Editing a nanobody against a KaiB family protein

The target is a circadian clock KaiB family protein from Nocardioides sp., or possibly one domain of it: MNHDCAIEPGDQAEVSHQFRLFIAGASPRSARARNNLVRVCDDTVPGDYAIEVVDVLDQPDLAEDFSVLATPLVVRVTPLPPRRAVGDFTDLQRLAAAMDLYRLPQEESTT

The starting nanobody, numbered sequentially rather than by an antibody scheme, is: DVQLQASGGGSVQAGGSLRLSCVASQNISGIPAVGWYRQVPGSQRERVALIFFGRAEYAGSVEGRFTISRDNAKNSIYLQMNNLKPEDSAVYYCRASDKKAYWGQGTQVTVSS

In silico complex, binder last:
């Protein structure tokens, strides 16, 4: 236990928003989906999210179930209830709404 | 890892019904795909039913006769099998597909003519 005492806060167990992004291989579409999801999360829940990327082509068992389904697929695993979206998420506001993320950040209101 | 335990198999005469149950060891509400497969000795497993995005898909050979359902509060997956035929005899396996595929132990279904 003491060897793990230096683990910094912010690992996946300490965030409120957990996402799983399913992709089918390395592609520009997969890269756009990942980057756009990160951008939305940074804008809405900075520092309070984790994204696990799952490449279904690297797991033959998963490819069987995902062979007829569109990828990329994002699942917000937490908070419950789960949310899901398909695509490369080029419309960031639509992605945020689908993930039940209240709003994208706006210009800072310091006044 | 998710542990799955299937039950509810048995012997029934053709035209009969059975309900299979599969209990998961963990919360399954965020799992994208859950389903049932079956296998006859000497053959590969075939997908019988799948729930994805809350929508069910069925193999053509069972459509209209089988109904898959999911109870997230009980961490359970069900397969209602009606109008059973001898060709439905197989070992049935439940499966959950998330970051990896998780399989239940099989439950035998035997339909006599």
């Amino acid at each position: 236990m003491n060897h793990d005492c230096a683990i910094e806060p912010g690992d996946q167990a300490e965030v409120s928003h957990q996402f799983r992004l399913f992709i089918a291989g390395a592609s520009p579409r997969s890269a756009r989906a990942r980057n756009n999801l990160v951008r939305v999360c940074d804008d809405t829940v900075p520092g309070d999210y984790a994204i696990e990327v799952v490449d279904v082509l690297d797991q033959p068992d998963l490819a069987e179930d995902f062979s007829v389904l569109a990828t990329p697929l994002v699942v917000r695993v937490t908070p419950l209830p789960p949310r899901r979206a398909v695509g490369d998420f080029t419309d960031l506001q639509r992605l945020a709404a689908a993930m039940d993320l209240y709003r994208l950040p706006q210009e800072e209101s310091t006044t | 890892d998710v542990q799955l335990q299937a039950s509810g198999g048995g012997s029934v005469q053709a035209g009969g019904s059975l309900r299979l149950s599969c209990v998961a060891s963990q919360n399954i509400s965020g799992i994208p795909a859950v389903g049932w497969y079956r296998q006859v000795p000497g053959s590969q497993r075939e997908r019988v039913a799948l729930i994805f995005f809350g929508r069910a898909e069925y193999a053509g050979s069972v459509e209209g006769r089988f109904t898959i359902s999911r109870d997230n509060a009980k961490n359970s997956i069900y397969l209602q099998m009606n109008n059973l035929k001898p060709e439905d005899s197989a070992v049935y396996y439940c499966r959950a597909s998330d970051k990896k595929a998780y399989w239940g132990q099989g439950t035998q279904v035997t339909v006599s003519s």

All structures and binding effects here are computed, and confirming them would take experiments.

The first step combines Gly30Ser, Gly54Ala and Arg95Phe, and the variant is much less likely to bind, by the model. The glycines, in CDR1 and CDR2, only graze the target, whereas Arg95 in CDR3 forms a salt bridge with target Asp65 and a hydrogen bond to the backbone of target Asp61. Phenylalanine can do neither, a plausible but untested cause. The starting design remains the incumbent, the best so far.

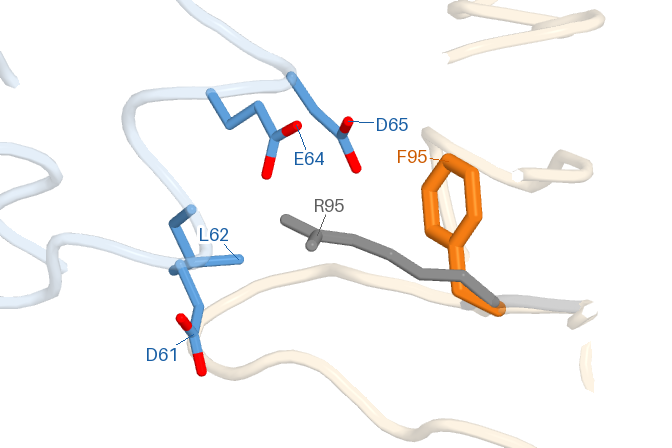
Arg95Phe overlaid on the incumbent's pose near target Asp61, Glu64 and Asp65, with the old side chain gray, the new one orange and target residues blue. These views use one predicted model apiece and draw its polar contacts as dashes; the text follows the consensus of the predictions, so the two can differ.

Next come Phe53Ala, Lys99Phe and Lys100Glu, together predicted to be very harmful. In the incumbent, CDR2's Phe53 rests on target Leu73, Arg84 and Val86, while CDR3's Lys99 sits near target Arg20 and Lys100 brushes target Gln59 and Leu62. The variant has no reliable placement, and no single edit can be blamed.

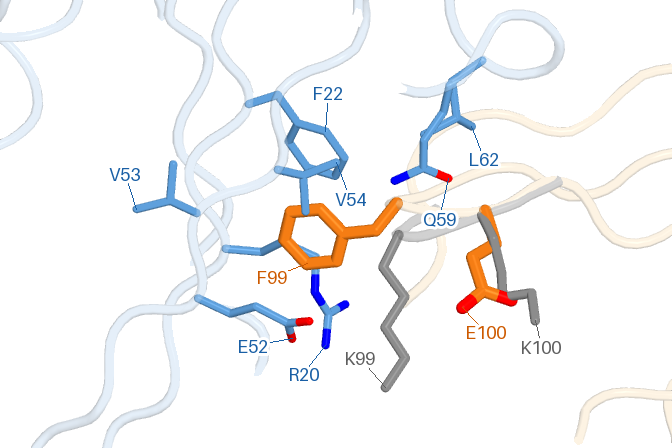
Lys99Phe and Lys100Glu overlaid on the incumbent's pose near target Arg20, Glu52, Gln59 and Leu62.

Step three, Lys99Thr alone, is predicted to destabilize the complex severely. Threonine removes a positive charge from beside target Arg20, which might seem welcome, and the hydrogen bond to target Gln59 uses the binder's backbone. These contacts do not explain the loss.

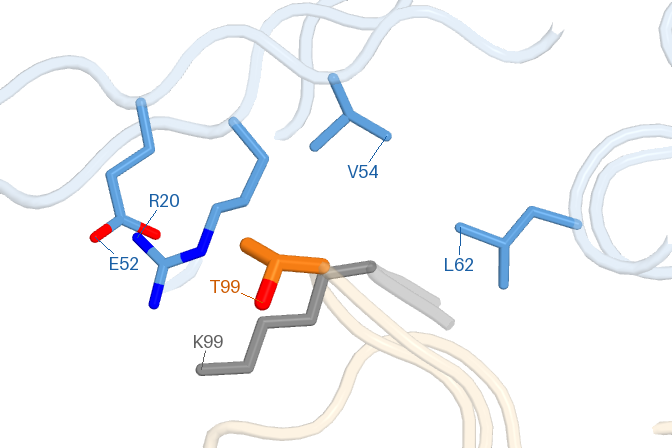
Lys99Thr with target Arg20, Glu52, Val54 and Leu62.

With Ala33Thr in CDR1, the nanobody is predicted to bind far more weakly. Ala33 makes only glancing contact with target Asp65. Threonine branches close to the backbone, so it may crowd this spot or distort the loop.

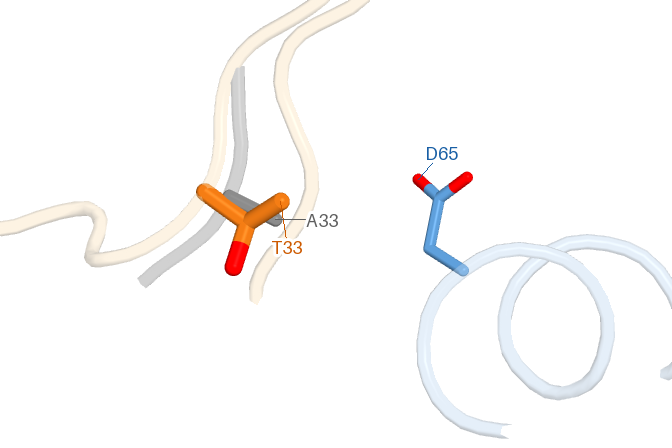
Ala33Thr overlaid on the incumbent's pose beside target Asp65.

Step five is Asp98Ile, predicted to be very harmful. Asp98 in CDR3 lies against Arg20, on a target strand, and forms a salt bridge with it. Isoleucine cannot pair with that charge, which suggests that the acid matters here.

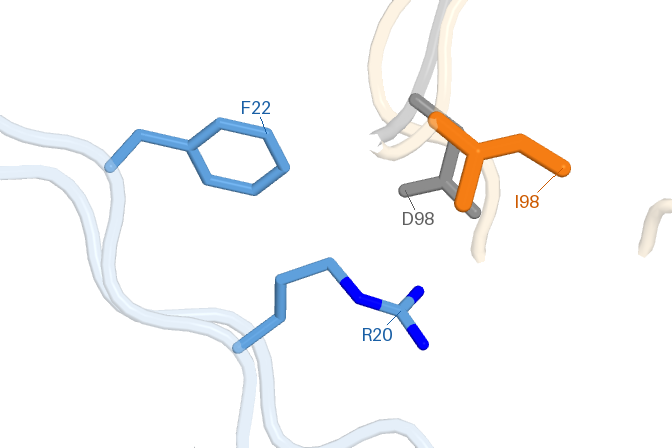
Asp98Ile overlaid on the incumbent's pose near target Arg20 and Phe22.

Phe52Leu, in CDR2, leaves the nanobody much less likely to bind, by the model. Phe52 nestles against target Phe66 and Leu69. Leucine is still hydrophobic but smaller and not aromatic, and with the rest of the sequence unchanged it may cover this patch too poorly.

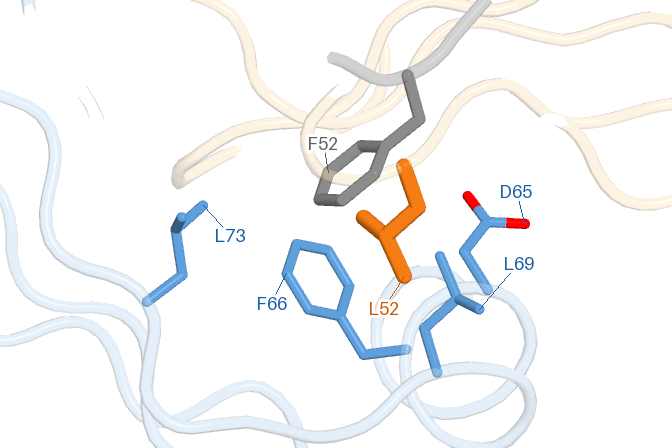
Phe52Leu with target Asp65, Phe66, Leu69 and Leu73.

Step seven joins Gly30Arg, Phe52Leu and Phe53Tyr, and is predicted to destabilize the complex, though less drastically. Tyrosine adds a hydroxyl to the ring that meets target Leu73, Arg84 and Val86, and arginine adds charge near target Val75 and Pro82. Without a dependable modelled arrangement, the milder loss is unexplained.

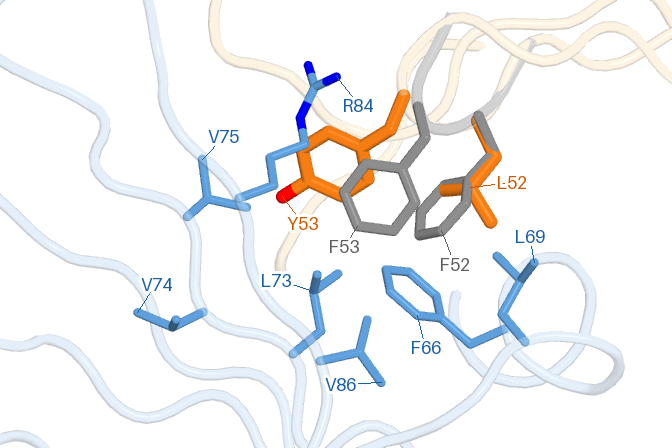
Phe53Tyr and Phe52Leu overlaid on the incumbent's pose near target Phe66, Leu73, Arg84 and Val86.

Gly30Arg by itself is predicted to bind much more weakly than the incumbent. The glycine just reaches target Val75 and Pro82, and a long, positively charged side chain may be a poor match for such nonpolar neighbors.

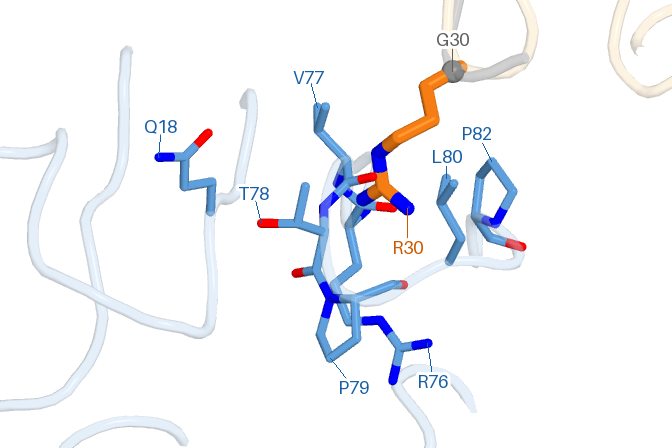
Gly30Arg overlaid on the incumbent's pose near target Val77, Leu80 and Pro82.

In step nine, Ile31Trp, Phe53Ile and Asp98Ile are predicted to destabilize the complex greatly. Ile31 in CDR1 has no consistent partner on the target, and Phe53Ile trades a ring for a branched chain. Removing Asp98's salt bridge to target Arg20 was already costly alone, so little can be learned about the other two.

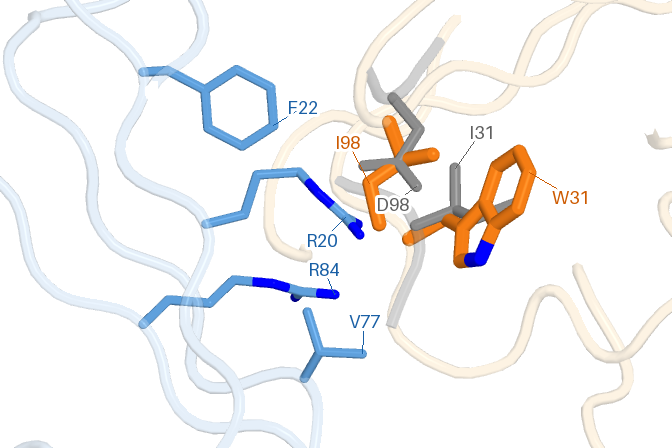
Asp98Ile and Ile31Trp overlaid on the incumbent's pose near target Arg20, Phe22, Val77 and Arg84.

Arg55Ser, Ala56Ile and Lys99Tyr together make a variant far less likely to bind, by the model. Neither CDR2 residue, Arg55 or Ala56, touches the target steadily. Suspicion falls on replacing Lys99 beside target Arg20, as in step three, although indirect effects on CDR2 remain possible.

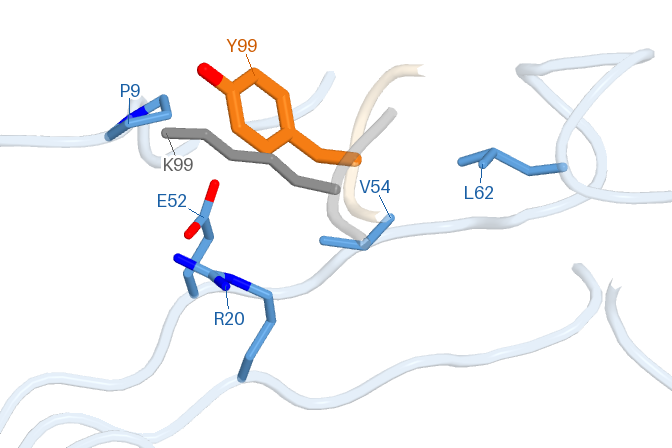
Lys99Tyr with target Arg20, Glu52, Val54 and Leu62.

Step eleven brings Phe53Ala, Lys99Tyr and Ala101Ser, a set predicted to be very harmful. It removes the ring facing target Leu73 and Val86 and adds a hydroxyl where CDR3 skims target Asp61 and Leu62. The edits cannot be separated, but every variant lacking Lys99 has fared badly. The incumbent is still the starting design.

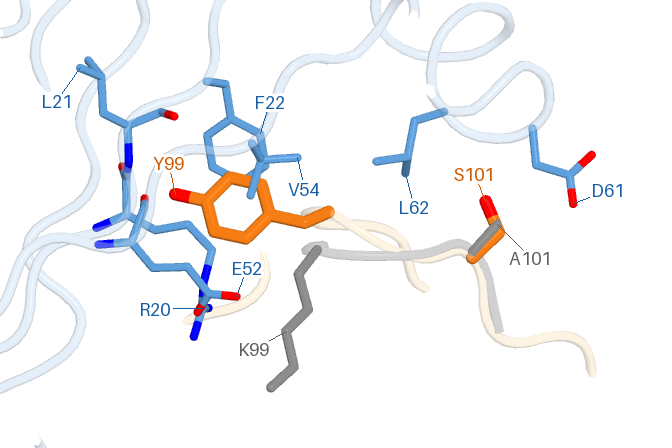
Lys99Tyr and Ala101Ser overlaid on the incumbent's pose near target Arg20, Glu52, Asp61 and Leu62.

With Gly30His, Phe52Leu and Ala101Ser, the nanobody is predicted to bind more tightly. Where glycine offered almost nothing, His30 lies against target Val77 and Pro82, probably helped by its compact, mostly uncharged ring. Leu52 keeps target Phe66 and meets Ala70 in place of Leu69, while Ser101 stays peripheral. Binder Ala33, Phe53 and Arg95 also gain packing against target Phe66, Ala85 and Asp65, respectively.

No edit can take sole credit, but Phe52Leu was predicted to be very harmful alone, so its effect evidently depends on its companions. All three edits are carried forward in the new incumbent.

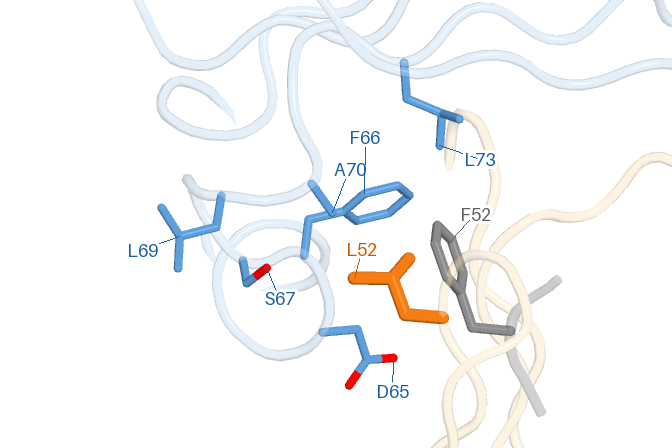
Phe52Leu with target Phe66, Leu69, Ala70 and Leu73.

Step thirteen, Lys100Gly, is predicted to be harmful. Lys100 only brushes target Gln59 and Leu62, and glycine retains just the light touch on Leu62. Farther away, binder Glu57 gains target Val68, but Leu52 loses target Ala70 and residue 53 loses target Ala85. Glycine may loosen CDR3 and let the nanobody shift. The incumbent keeps Lys100.

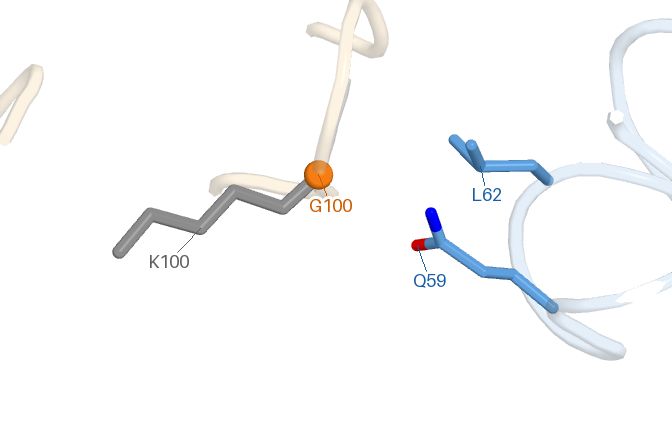
Lys100Gly with target Gln59 and Leu62.

After Leu50Tyr in CDR2, the nanobody is predicted to bind more weakly. Leucine fits against target Asp65, which the larger tyrosine hardly reaches. Binder Ala33 also leaves target Phe66, and both Tyr37's packing and Arg95's salt bridge with target Glu64 disappear. The ring seems to disturb the fit around this acidic helix, and Leu50 stays.

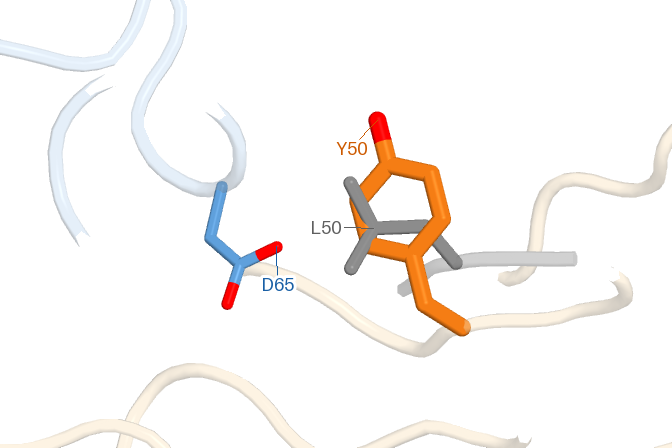
Leu50Tyr with target Asp65.

Step fifteen combines Pro32Ile, Ser97Ile and Ser101His, and is predicted to destabilize the complex severely. Pro32 in CDR1 sits against target Phe22, Phe66 and Leu73, and Ser97 in CDR3 hydrogen-bonds to target Asp65. Isoleucine has neither proline's rigid ring nor serine's hydroxyl. Either loss could matter, as could the added bulk at 101, and the variant is set aside.

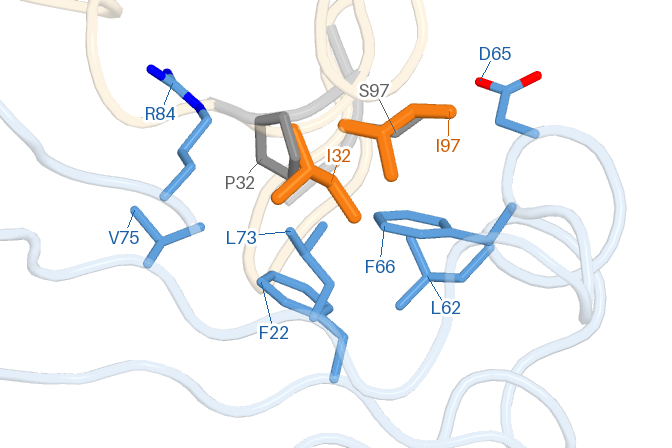
Ser97Ile and Pro32Ile overlaid on the incumbent's pose near target Phe22, Asp65, Phe66 and Leu73.

Phe53Ala, now made alone, is predicted to stabilize the complex. The ring's packing on target Leu73, Arg84, Ala85 and Val86 gives way to a backbone hydrogen bond from Ala53 to target Arg84, and binder Pro32 gains target Val75. The smaller residue may let the loops settle closer to the target's strands. Steps two and eleven also contained this edit, but in another background and with Lys99 replaced. It joins the incumbent.

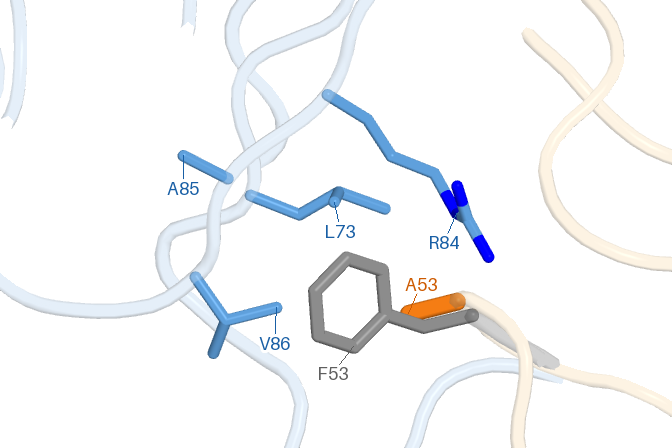
Phe53Ala with target Leu73, Arg84, Ala85 and Val86.

This incumbent is the best design overall, carrying Gly30His, Phe52Leu, Phe53Ala and Ala101Ser. It is predicted to bind much more tightly than the start, although confidence in its modelled interface is only moderate.

Its sequence is: DVQLQASGGGSVQAGGSLRLSCVASQNISHIPAVGWYRQVPGSQRERVALILAGRAEYAGSVEGRFTISRDNAKNSIYLQMNNLKPEDSAVYYCRASDKKSYWGQGTQVTVSS

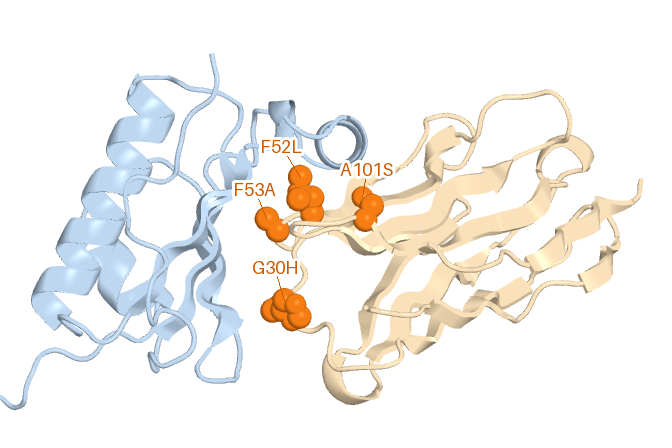
The whole final complex, with the target pale blue, the binder pale orange and side chains that differ from the start as orange spheres.

The predictions favor a binder that meets the target's helical Asp61, Glu64 and Asp65 with basic and hydrogen-bonding side chains: Arg95 and Ser97 from CDR3, and Tyr37 and Arg47 from the framework. They also favor an acid at binder position 98, opposite target Arg20, and lysine at 99. In the final model, Lys99 forms a salt bridge with target Glu52 and lies along target Arg20 and Val54, which may outweigh the nearby like charge.

On the target's nonpolar surface, the predictions favor modest side chains: Pro32 against target Phe22, Phe66, Leu73 and Val75, Ala33 against target Phe66, and Ala53 beside target Arg84. His30 suits target Val77 and Pro82, and Leu52 suits target Phe66 and Ala70, though their support comes only as a set with Ser101. The predictions argue against arginine at binder position 30, threonine at 33, tyrosine at 50, glycine at 100, and giving up the charges at 98 and 99.